Engineer: The target is an HD domain protein from Shuttleworthia: MVAANVDSGRGESMTDLELVKAAEAYARRCHAGQTDKCGVPYIEHPRTVASLLRDPKEKCVAWLHDTVEDSSATVEDIRSIFGDEIADAVELLTHDKSMPYLDYIKRLAVNPLARRTKMADLFHNMDESRFEGREIPERLVWKRANCYLPAFDYLEQVGREEGEKERFYERDEREVEIHLTRHDKRTGTSEKGSREGEG

The starting minibinder is: MVEEIIKFFSKYLGDPRKFVSFREVYSALEKMKDEGIIDSPLMKEILRFYVVVYLEKRRGLTAKEFIELLSEFLKEKEEEEK

Computed backbone of the complex, before any changes:
């Protein structure tokens, strides 16, 4: 028995659990009849991703994260059933193919719900054991090296910077990767972008 | 067995105060698997452990924290399999 199994129940309600069950049911309808490249029912992917997360909202997003990308569901369908917070995360997790993969990762990283769900998703996508000793497809080897590992690195750094900032007042290291993606549209105060020092 | 894995991580990760990354854990485990120290199922279990613990913490894990938690995880796993 580990402490993780004794989550207090203080933070959860029957509404949260009902929402997770509704997300599962919805995802099962959306993915009905779909299989992955190994012939496994596609629903096993969101189920596995959800199993890595304890928070009910994160579990909901995990169940739903590919419904817009891989089925006829829309972000507005998700919003009408599950609310703005969950729908916004699912929207961020839906990859607009015109966007380079690492830019997509950087965009979702600012949303903690999407970020943490994506980290669980990336782990499952990198799991070679699902090939059960068979040769790993060359495309997956390439994606792991060029997409999944760099994405995980980036998402980990965002999480660490948020925690380190509270403990160590770190400012400069956090901004390096983000500004390379797009121009900073904030009010143009130069204090953050050009100054080393106090916060 | 647990001791051998822990010694490998202690050497591989270096400074116990630095944050560990998924990539570093993954790379260490690949080397251990290539050397026959662990098999693929155990590699998956340790990677899963890292991800679950990381997702429960806000600020990530230092090498010291990861190694201590992993040691306890692996010892509990050994006892449950007896």
């Amino acid at each position: 028995m580990v402490a993780a199994n004794v989550d207090s129940g203080r933070g959860e309600s029957m509404t949260d659990l009902e929402l997770v069950k509704a997300a599962e049911a919805y995802a099962r309808r959306c993915h009905a009849g779909q299989t992955d490249k190994c012939g496994v029912p596609y629903i096993e992917h969101p189920r596995t991703v959800a199993s890595l997360l304890r928070d009910p909202k994160e579990k909901c997003v995990a169940w739903l994260h590919d419904t817009v990308e891989d089925s006829s569901a829309t972000v507005e369908d998700i919003r009408s059933i599950f609310g703005d917070e969950i729908a916004d995360a699912v929207e961020l997790l839906t990859h607009d193919k015109s966007m380079p993969y690492l830019d997509y990762i950087k965009r979702l990283a600012v949303n903690p719900l999407a970020r943490r769900t994506k980290m669980a998703d990336l782990f499952h996508n990198m799991d070679e054991s699902r090939f059960e000793g068979r040769e790993i497809p060359e495309r997956l080897v390439w994606k792991r090296a060029n997409c999944y590992l760099p994405a995980f690195d980036y998402l980990e750094q965002v999480g660490r910077e948020e925690g380190e900032k509270e403990r160590f007042y770190e400012r400069d290291e956090r901004e390096v990767e983000i500004h390379l993606t797009r121009h900073d549209k904030r009010t143009g105060t130069s204090e953050k972008g050009s100054r080393e020092g106090e916060g | 067995m647990v001791e051998e894995i822990i010694k490998f991580f202690s050497k591989y990760l270096g400074d116990p105060r630095k944050f560990v990354s998924f990539r570093e854990v993954y790379s260490a485990l690949e080397k251990m698997k290539d050397e026959g120290i662990i098999d693929s199922p155990l590699m998956k279990e340790i990677l899963r452990f890292y991800v679950v613990v990381y997702l429960e913490k806000r600020r990530g894990l230092t090498a010291k924290e990861f190694i201590e938690l992993l040691s306890e995880f692996l010892k509990e796993k050994e006892e449950e399999e007896k």

Analyst: Every structure and binding outcome here comes from computation, not experiment.

Engineer: What do the binder mutations Lys44Arg, Arg48Asn and Tyr54Arg do in helix 3?

Analyst: This step is predicted to be strongly deleterious. Originally, Lys44 pairs with target Asp127, Arg48 lies against target Leu52 and Phe123, and Tyr54 against target Met119 and Glu156. The variant has no reliable placement, so lost packing is only a possible cause.

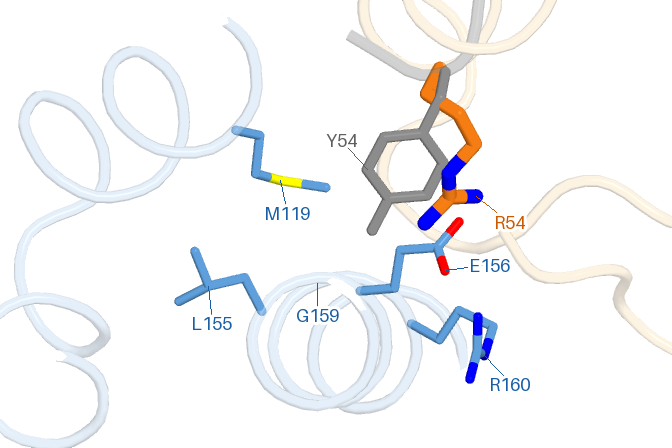
Tyr54Arg overlaid on the earlier pose near target Met119 and Glu156, with the old side chain gray, the new orange and target residues blue. Throughout, dashed lines are the polar contacts of just the one model drawn; only those that persist from model to model count as bonds in the text.

Engineer: What about Tyr54Leu with Glu56Gln?

Analyst: The predicted effect is strongly negative. Gln56 loses the salt bridge to target Arg54, and the binder shifts, taking position 54 from target Met119 and Glu156 to Glu128. Both original residues may help hold helix 3 in place.

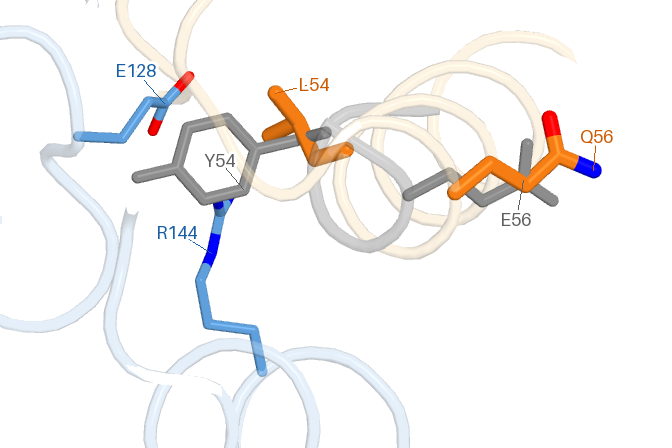
Tyr54Leu and Glu56Gln in the new pose, with target Glu128 and Arg144.

Engineer: And Phe22Asp, in helix 2, with Leu55Asp?

Analyst: They are predicted to diminish binding sharply. Phe22 normally nestles among target Phe123, Met126, Leu149 and Phe152, while Leu55 meets target Arg116 and Met119. No dependable pose emerges, plausibly because burying carboxylates against greasy side chains is costly.

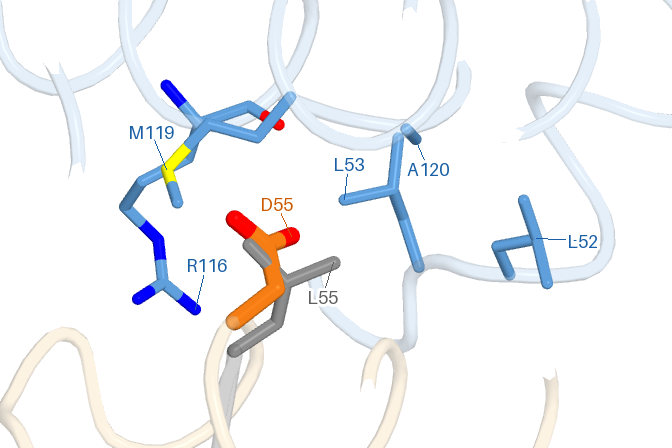
Leu55Asp overlaid on the earlier pose near target Arg116 and Met119.

Engineer: How do Val20Ile, Phe22Val and Tyr26His fare?

Analyst: The predicted effect is very negative. Loop position 20 stays peripheral, but Val22 no longer reaches target Phe123, Met126 or Leu149, and His26 loses the hydrogen bond to target Arg144. The smaller side chains probably underfill this surface.

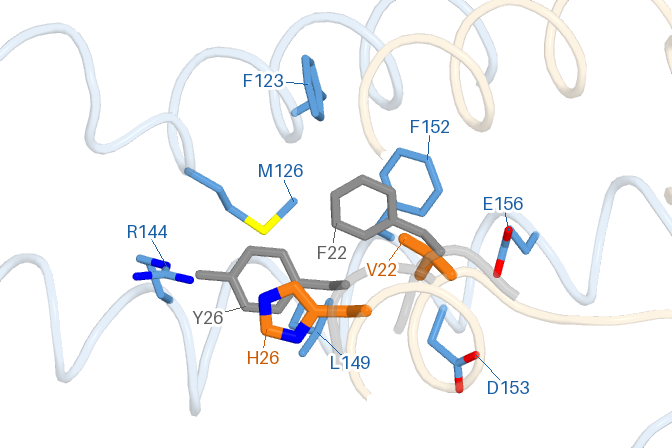
Phe22Val and Tyr26His with target Phe123, Arg144 and Phe152.

Engineer: What follows from Arg23Tyr, Tyr54Leu and Glu76Met?

Analyst: Predicted binding is greatly diminished. The salt bridge from Arg23 to target Asp153 disappears, and the binder moves, setting Tyr23 against target Leu52, Phe123, Glu170 and Arg171. These new contacts apparently cannot replace the old arrangement. Binder position 76 remains outside the interface.

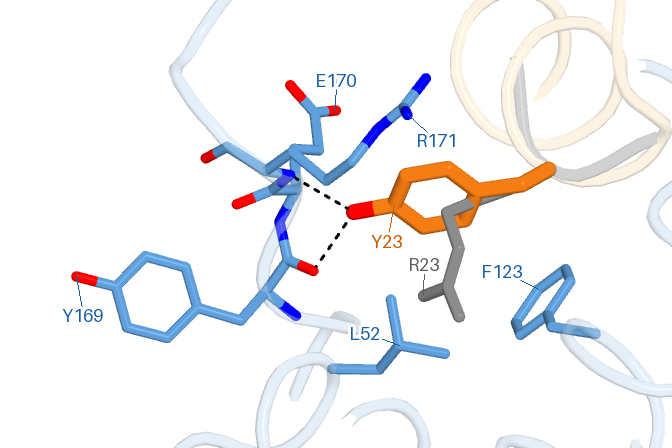
Arg23Tyr in the new pose, with target Leu52, Phe123 and Glu170.

Engineer: Suppose Arg23Tyr comes with Tyr54Asn instead?

Analyst: That is predicted to be deleterious. Tyr23 again moves to target Leu52 and Phe123, while Asn54 hydrogen-bonds to target Glu128. Giving up the links to target Asp153 and Glu156 may outweigh those gains.

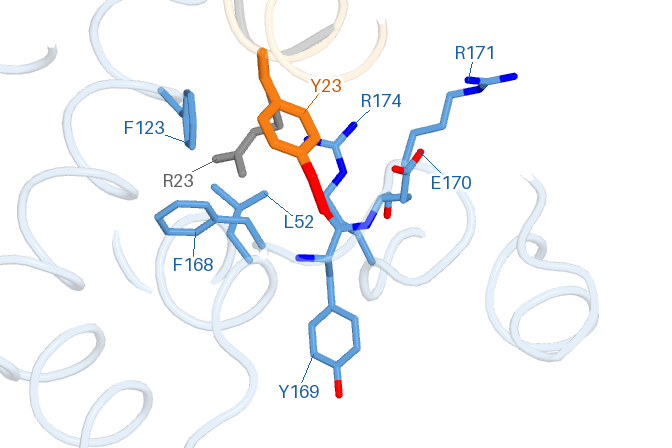
Arg23Tyr in the new pose, with target Phe123, Phe168 and Tyr169.

Engineer: What about Phe22Tyr and Leu55Phe?

Analyst: Their predicted effect is negative. Tyr22 keeps the same partners, and Phe55 adds target Leu52, Leu53 and Ala120, so the contacts don't explain it. A hydroxyl may be unwelcome in the hydrophobic patch around binder position 22.

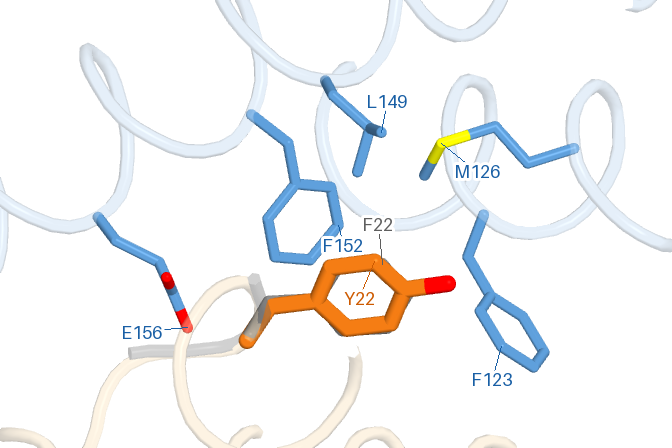
Phe22Tyr among target Phe123, Met126, Leu149 and Phe152.

Engineer: And Arg23Tyr with Val51Phe?

Analyst: The pair is predicted to be highly deleterious, leaving the starting design as the baseline. Binder position 51 slides from target Phe123 and Phe152 to Met126 and Leu149, and the bridge to target Asp153 is lost again. The larger ring may not fit, though its effect isn't isolated.

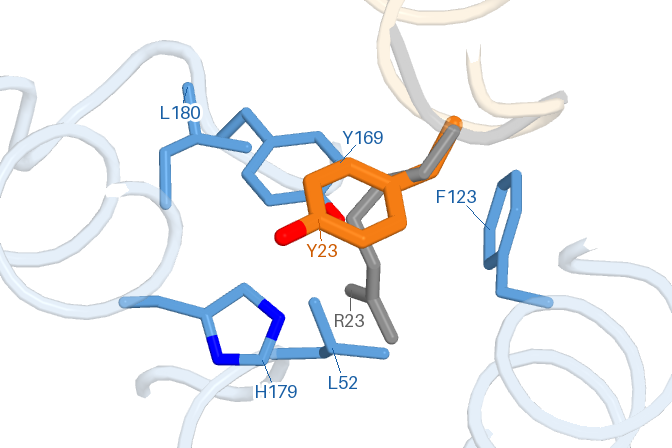
Arg23Tyr in the new pose, with target Leu52, His179 and Leu180.

Engineer: What happens with Lys44Asn and Glu81Ala?

Analyst: They are predicted to boost binding, and both enter the baseline. Lys44's salt bridge to target Asp127 and hydrogen bond to target Ser129 give way to Asn44 hydrogen-bonding that aspartate and resting on target Phe123. The shorter amide may fit more snugly. Binder position 81 makes no lasting contact, but could contribute indirectly.

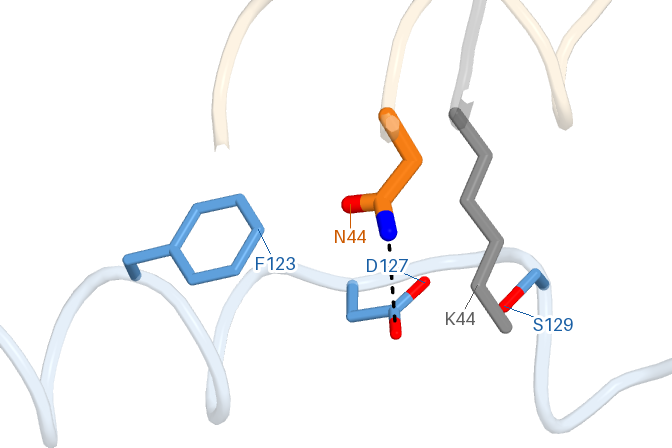
Lys44Asn with target Phe123, Asp127 and Ser129.

Engineer: From there, what do Arg23Glu and Asn44Gln do?

Analyst: Their predicted effect is strongly negative. No trustworthy pose results, but Glu23 would face target Asp153, likely turning attraction into repulsion. The longer Gln44 might also disturb the bond to target Asp127.

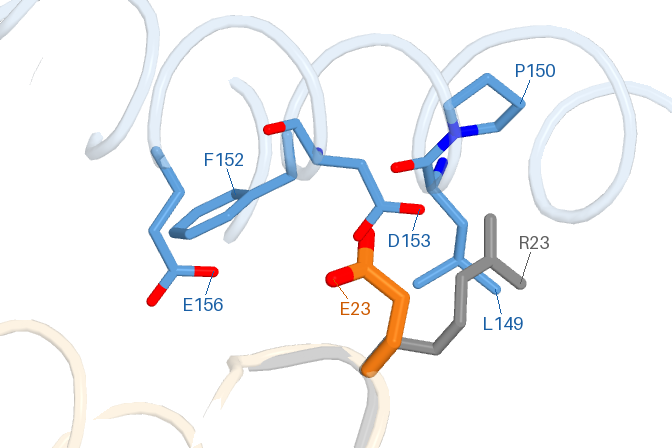
Arg23Glu overlaid on the earlier pose near target Leu149 and Asp153.

Engineer: How about Tyr54Phe with Leu55Phe?

Analyst: This is predicted to be neutral, so the baseline stands. Phe54 still lies on target Met119 and Glu156, minus the hydrogen bond, while Phe55 adds target Leu53 and Ala120. Either the ring matters more than its hydroxyl, or a loss and a gain cancel.

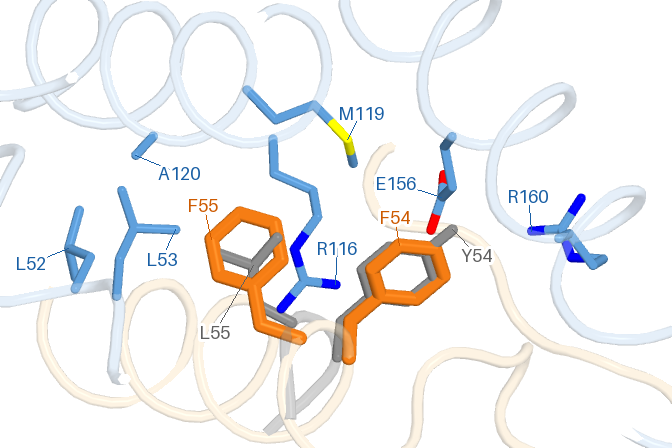
Tyr54Phe and Leu55Phe with target Leu53, Met119 and Glu156.

Engineer: And Phe19Asn, Pro41Lys and Lys75Glu?

Analyst: The trio is predicted to be beneficial and is carried forward. Loop residue 19 largely withdraws from target Arg160, Lys41 only grazes target Ser129, and Glu75 has no steady partner. Contacts offer little explanation, although replacing proline might steady helix 3.

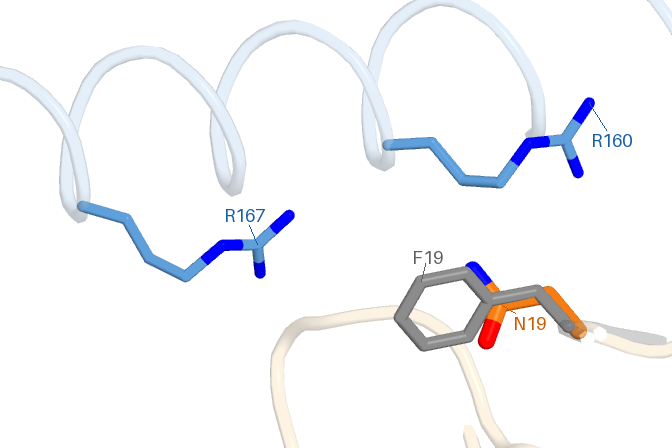
Phe19Asn with target Arg160 and Arg167.

Engineer: What comes of Ser40Arg and Arg58Gly?

Analyst: The predicted effect is positive, and both join the baseline. Where serine hardly reached, Arg40 lies against target Glu128 and Ile136 and hydrogen-bonds to the backbone of target Phe131 and Arg134. Its length and hydrogen-bond donors seem suited to that loop. Gly58 gives up a salt bridge to target Glu58 but may relieve repulsion from target Arg116.

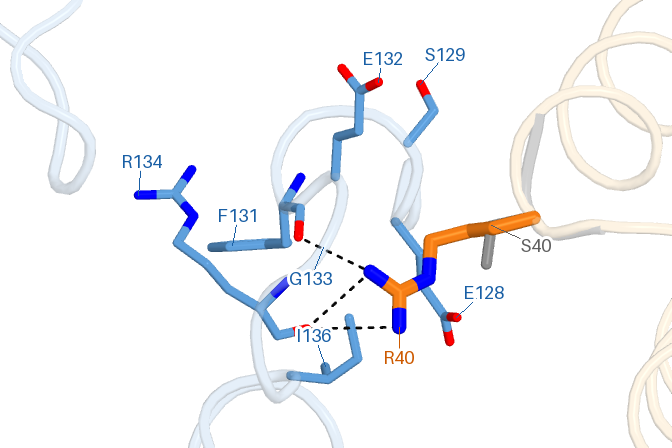
Ser40Arg in the new pose, with target Glu128, Phe131, Arg134 and Ile136.

Engineer: What do Arg48Asp and Glu80Val do?

Analyst: They are predicted to diminish binding severely. Asp48 keeps target Phe123 but loses target Leu52, and Arg40 partly releases the target loop. Arg48's long hydrocarbon stem probably supplies packing that aspartate cannot. Binder position 80 has no stable contact either way.

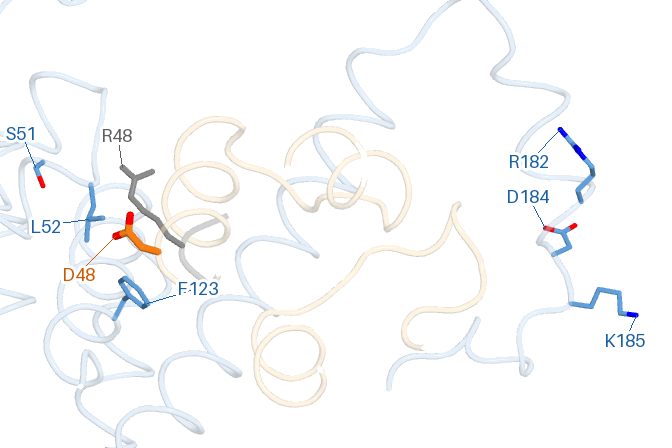
Arg48Asp with target Leu52 and Phe123.

Engineer: And Phe22Val with Glu65Gln?

Analyst: This step is predicted to be very deleterious. Val22 retains target Leu149 and Phe152 but loses Met126, while binder position 65 stays off the interface. As with the earlier valine, the missing ring is the likely cause.

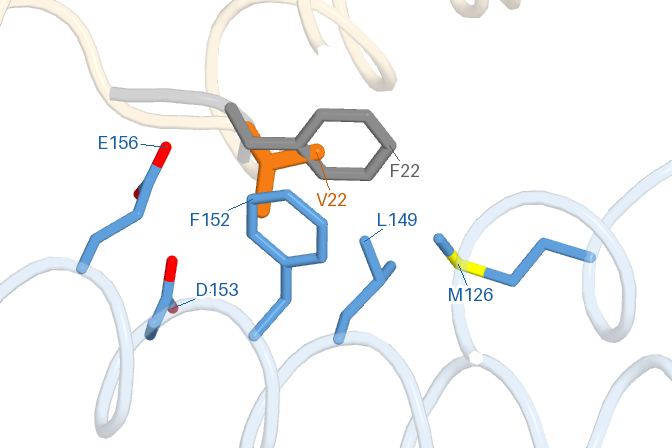
Phe22Val with target Met126, Leu149 and Phe152.

Engineer: How do Val20Ala, Ser21Ala and Tyr54Val compare with the baseline?

Analyst: They diminish predicted binding. Val54 merely brushes target Met119 and Glu156, Ala20 loses a backbone hydrogen bond to target Arg160, and binder position 21 remains marginal. This again suggests that position 54 benefits from a ring.

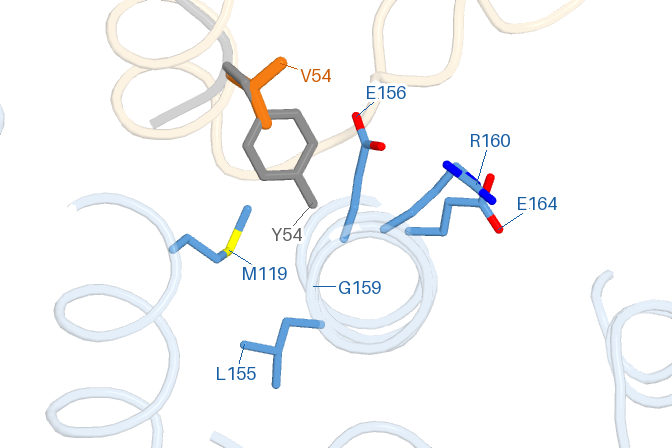
Tyr54Val with target Met119 and Glu156.

Engineer: What about Tyr26Lys and Glu65Lys?

Analyst: The predicted effect is negative. Tyr26 hydrogen-bonds to target Glu128 and Arg144 and leans on target Leu149. Lysine forfeits all that and puts a positive charge beside the arginine, presumably repelling it. Binder Lys65 finds no partner.

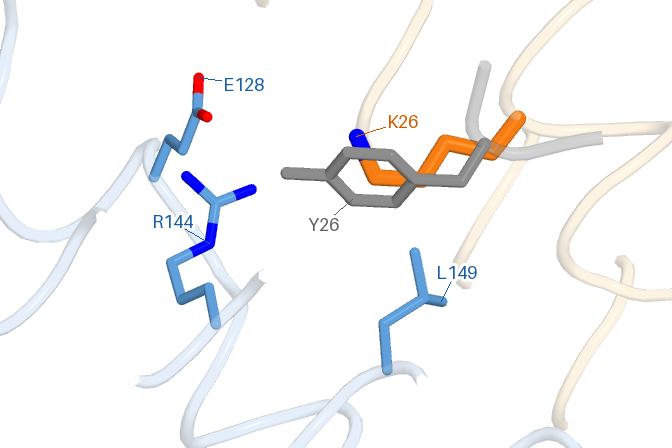
Tyr26Lys with target Glu128, Arg144 and Leu149.

Engineer: And Arg23Asn, Tyr26Glu and Lys41Ile?

Analyst: Together they are predicted to be strongly deleterious. Glu26 gains a salt bridge to target Arg144, but Asn23 loses the one to target Asp153, Arg40 loses much of its hold on the target loop, and Ile41 makes no steady contact. One new charge pair apparently cannot compensate.

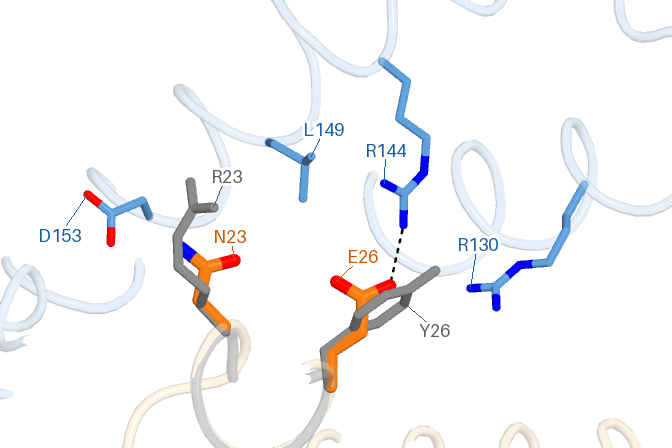
Tyr26Glu and Arg23Asn in the new pose, with target Arg144 and Asp153.

Engineer: Which design comes out best overall?

Analyst: The one carrying Phe19Asn, Ser40Arg, Pro41Lys, Lys44Asn, Arg58Gly, Lys75Glu and Glu81Ala. Their combined predicted effect is strongly positive, with a confidently modelled interface.

Its sequence is: MVEEIIKFFSKYLGDPRKNVSFREVYSALEKMKDEGIIDRKLMNEILRFYVVVYLEKGRGLTAKEFIELLSEFLEEKEEEAK

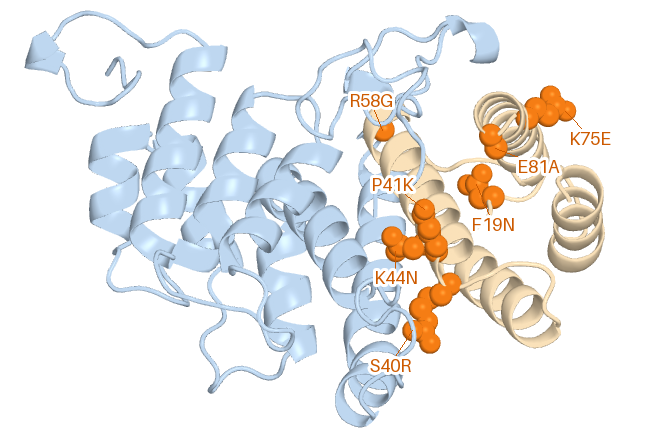
The final complex, with the target pale blue, the binder pale orange and side chains that differ from the start as orange spheres.

Engineer: So what does this target want from a binder?

Analyst: On helix 2, the predictions favor Phe22 against target Met126, Leu149 and Phe152, a positive Arg23 opposite target Asp153, and Tyr26 linking target Glu128 and Arg144.

On helix 3, they favor a long Arg40 reaching the target loop's backbone, a compact polar Asn44 at target Asp127, and Leu47, Arg48 and Val51 around target Phe123. Further along, they prefer an aromatic ring at 54, a hydrophobic residue at 55 and probably Glu56 near target Arg54.

They disfavor shrinking Phe22 or making it polar, replacing Arg23, charging position 26, removing the ring at 54, and putting aspartate at 48 or 55. Since the mutations come in groups, each preference is an inference, but new contacts seldom appear to repay the loss of these anchors.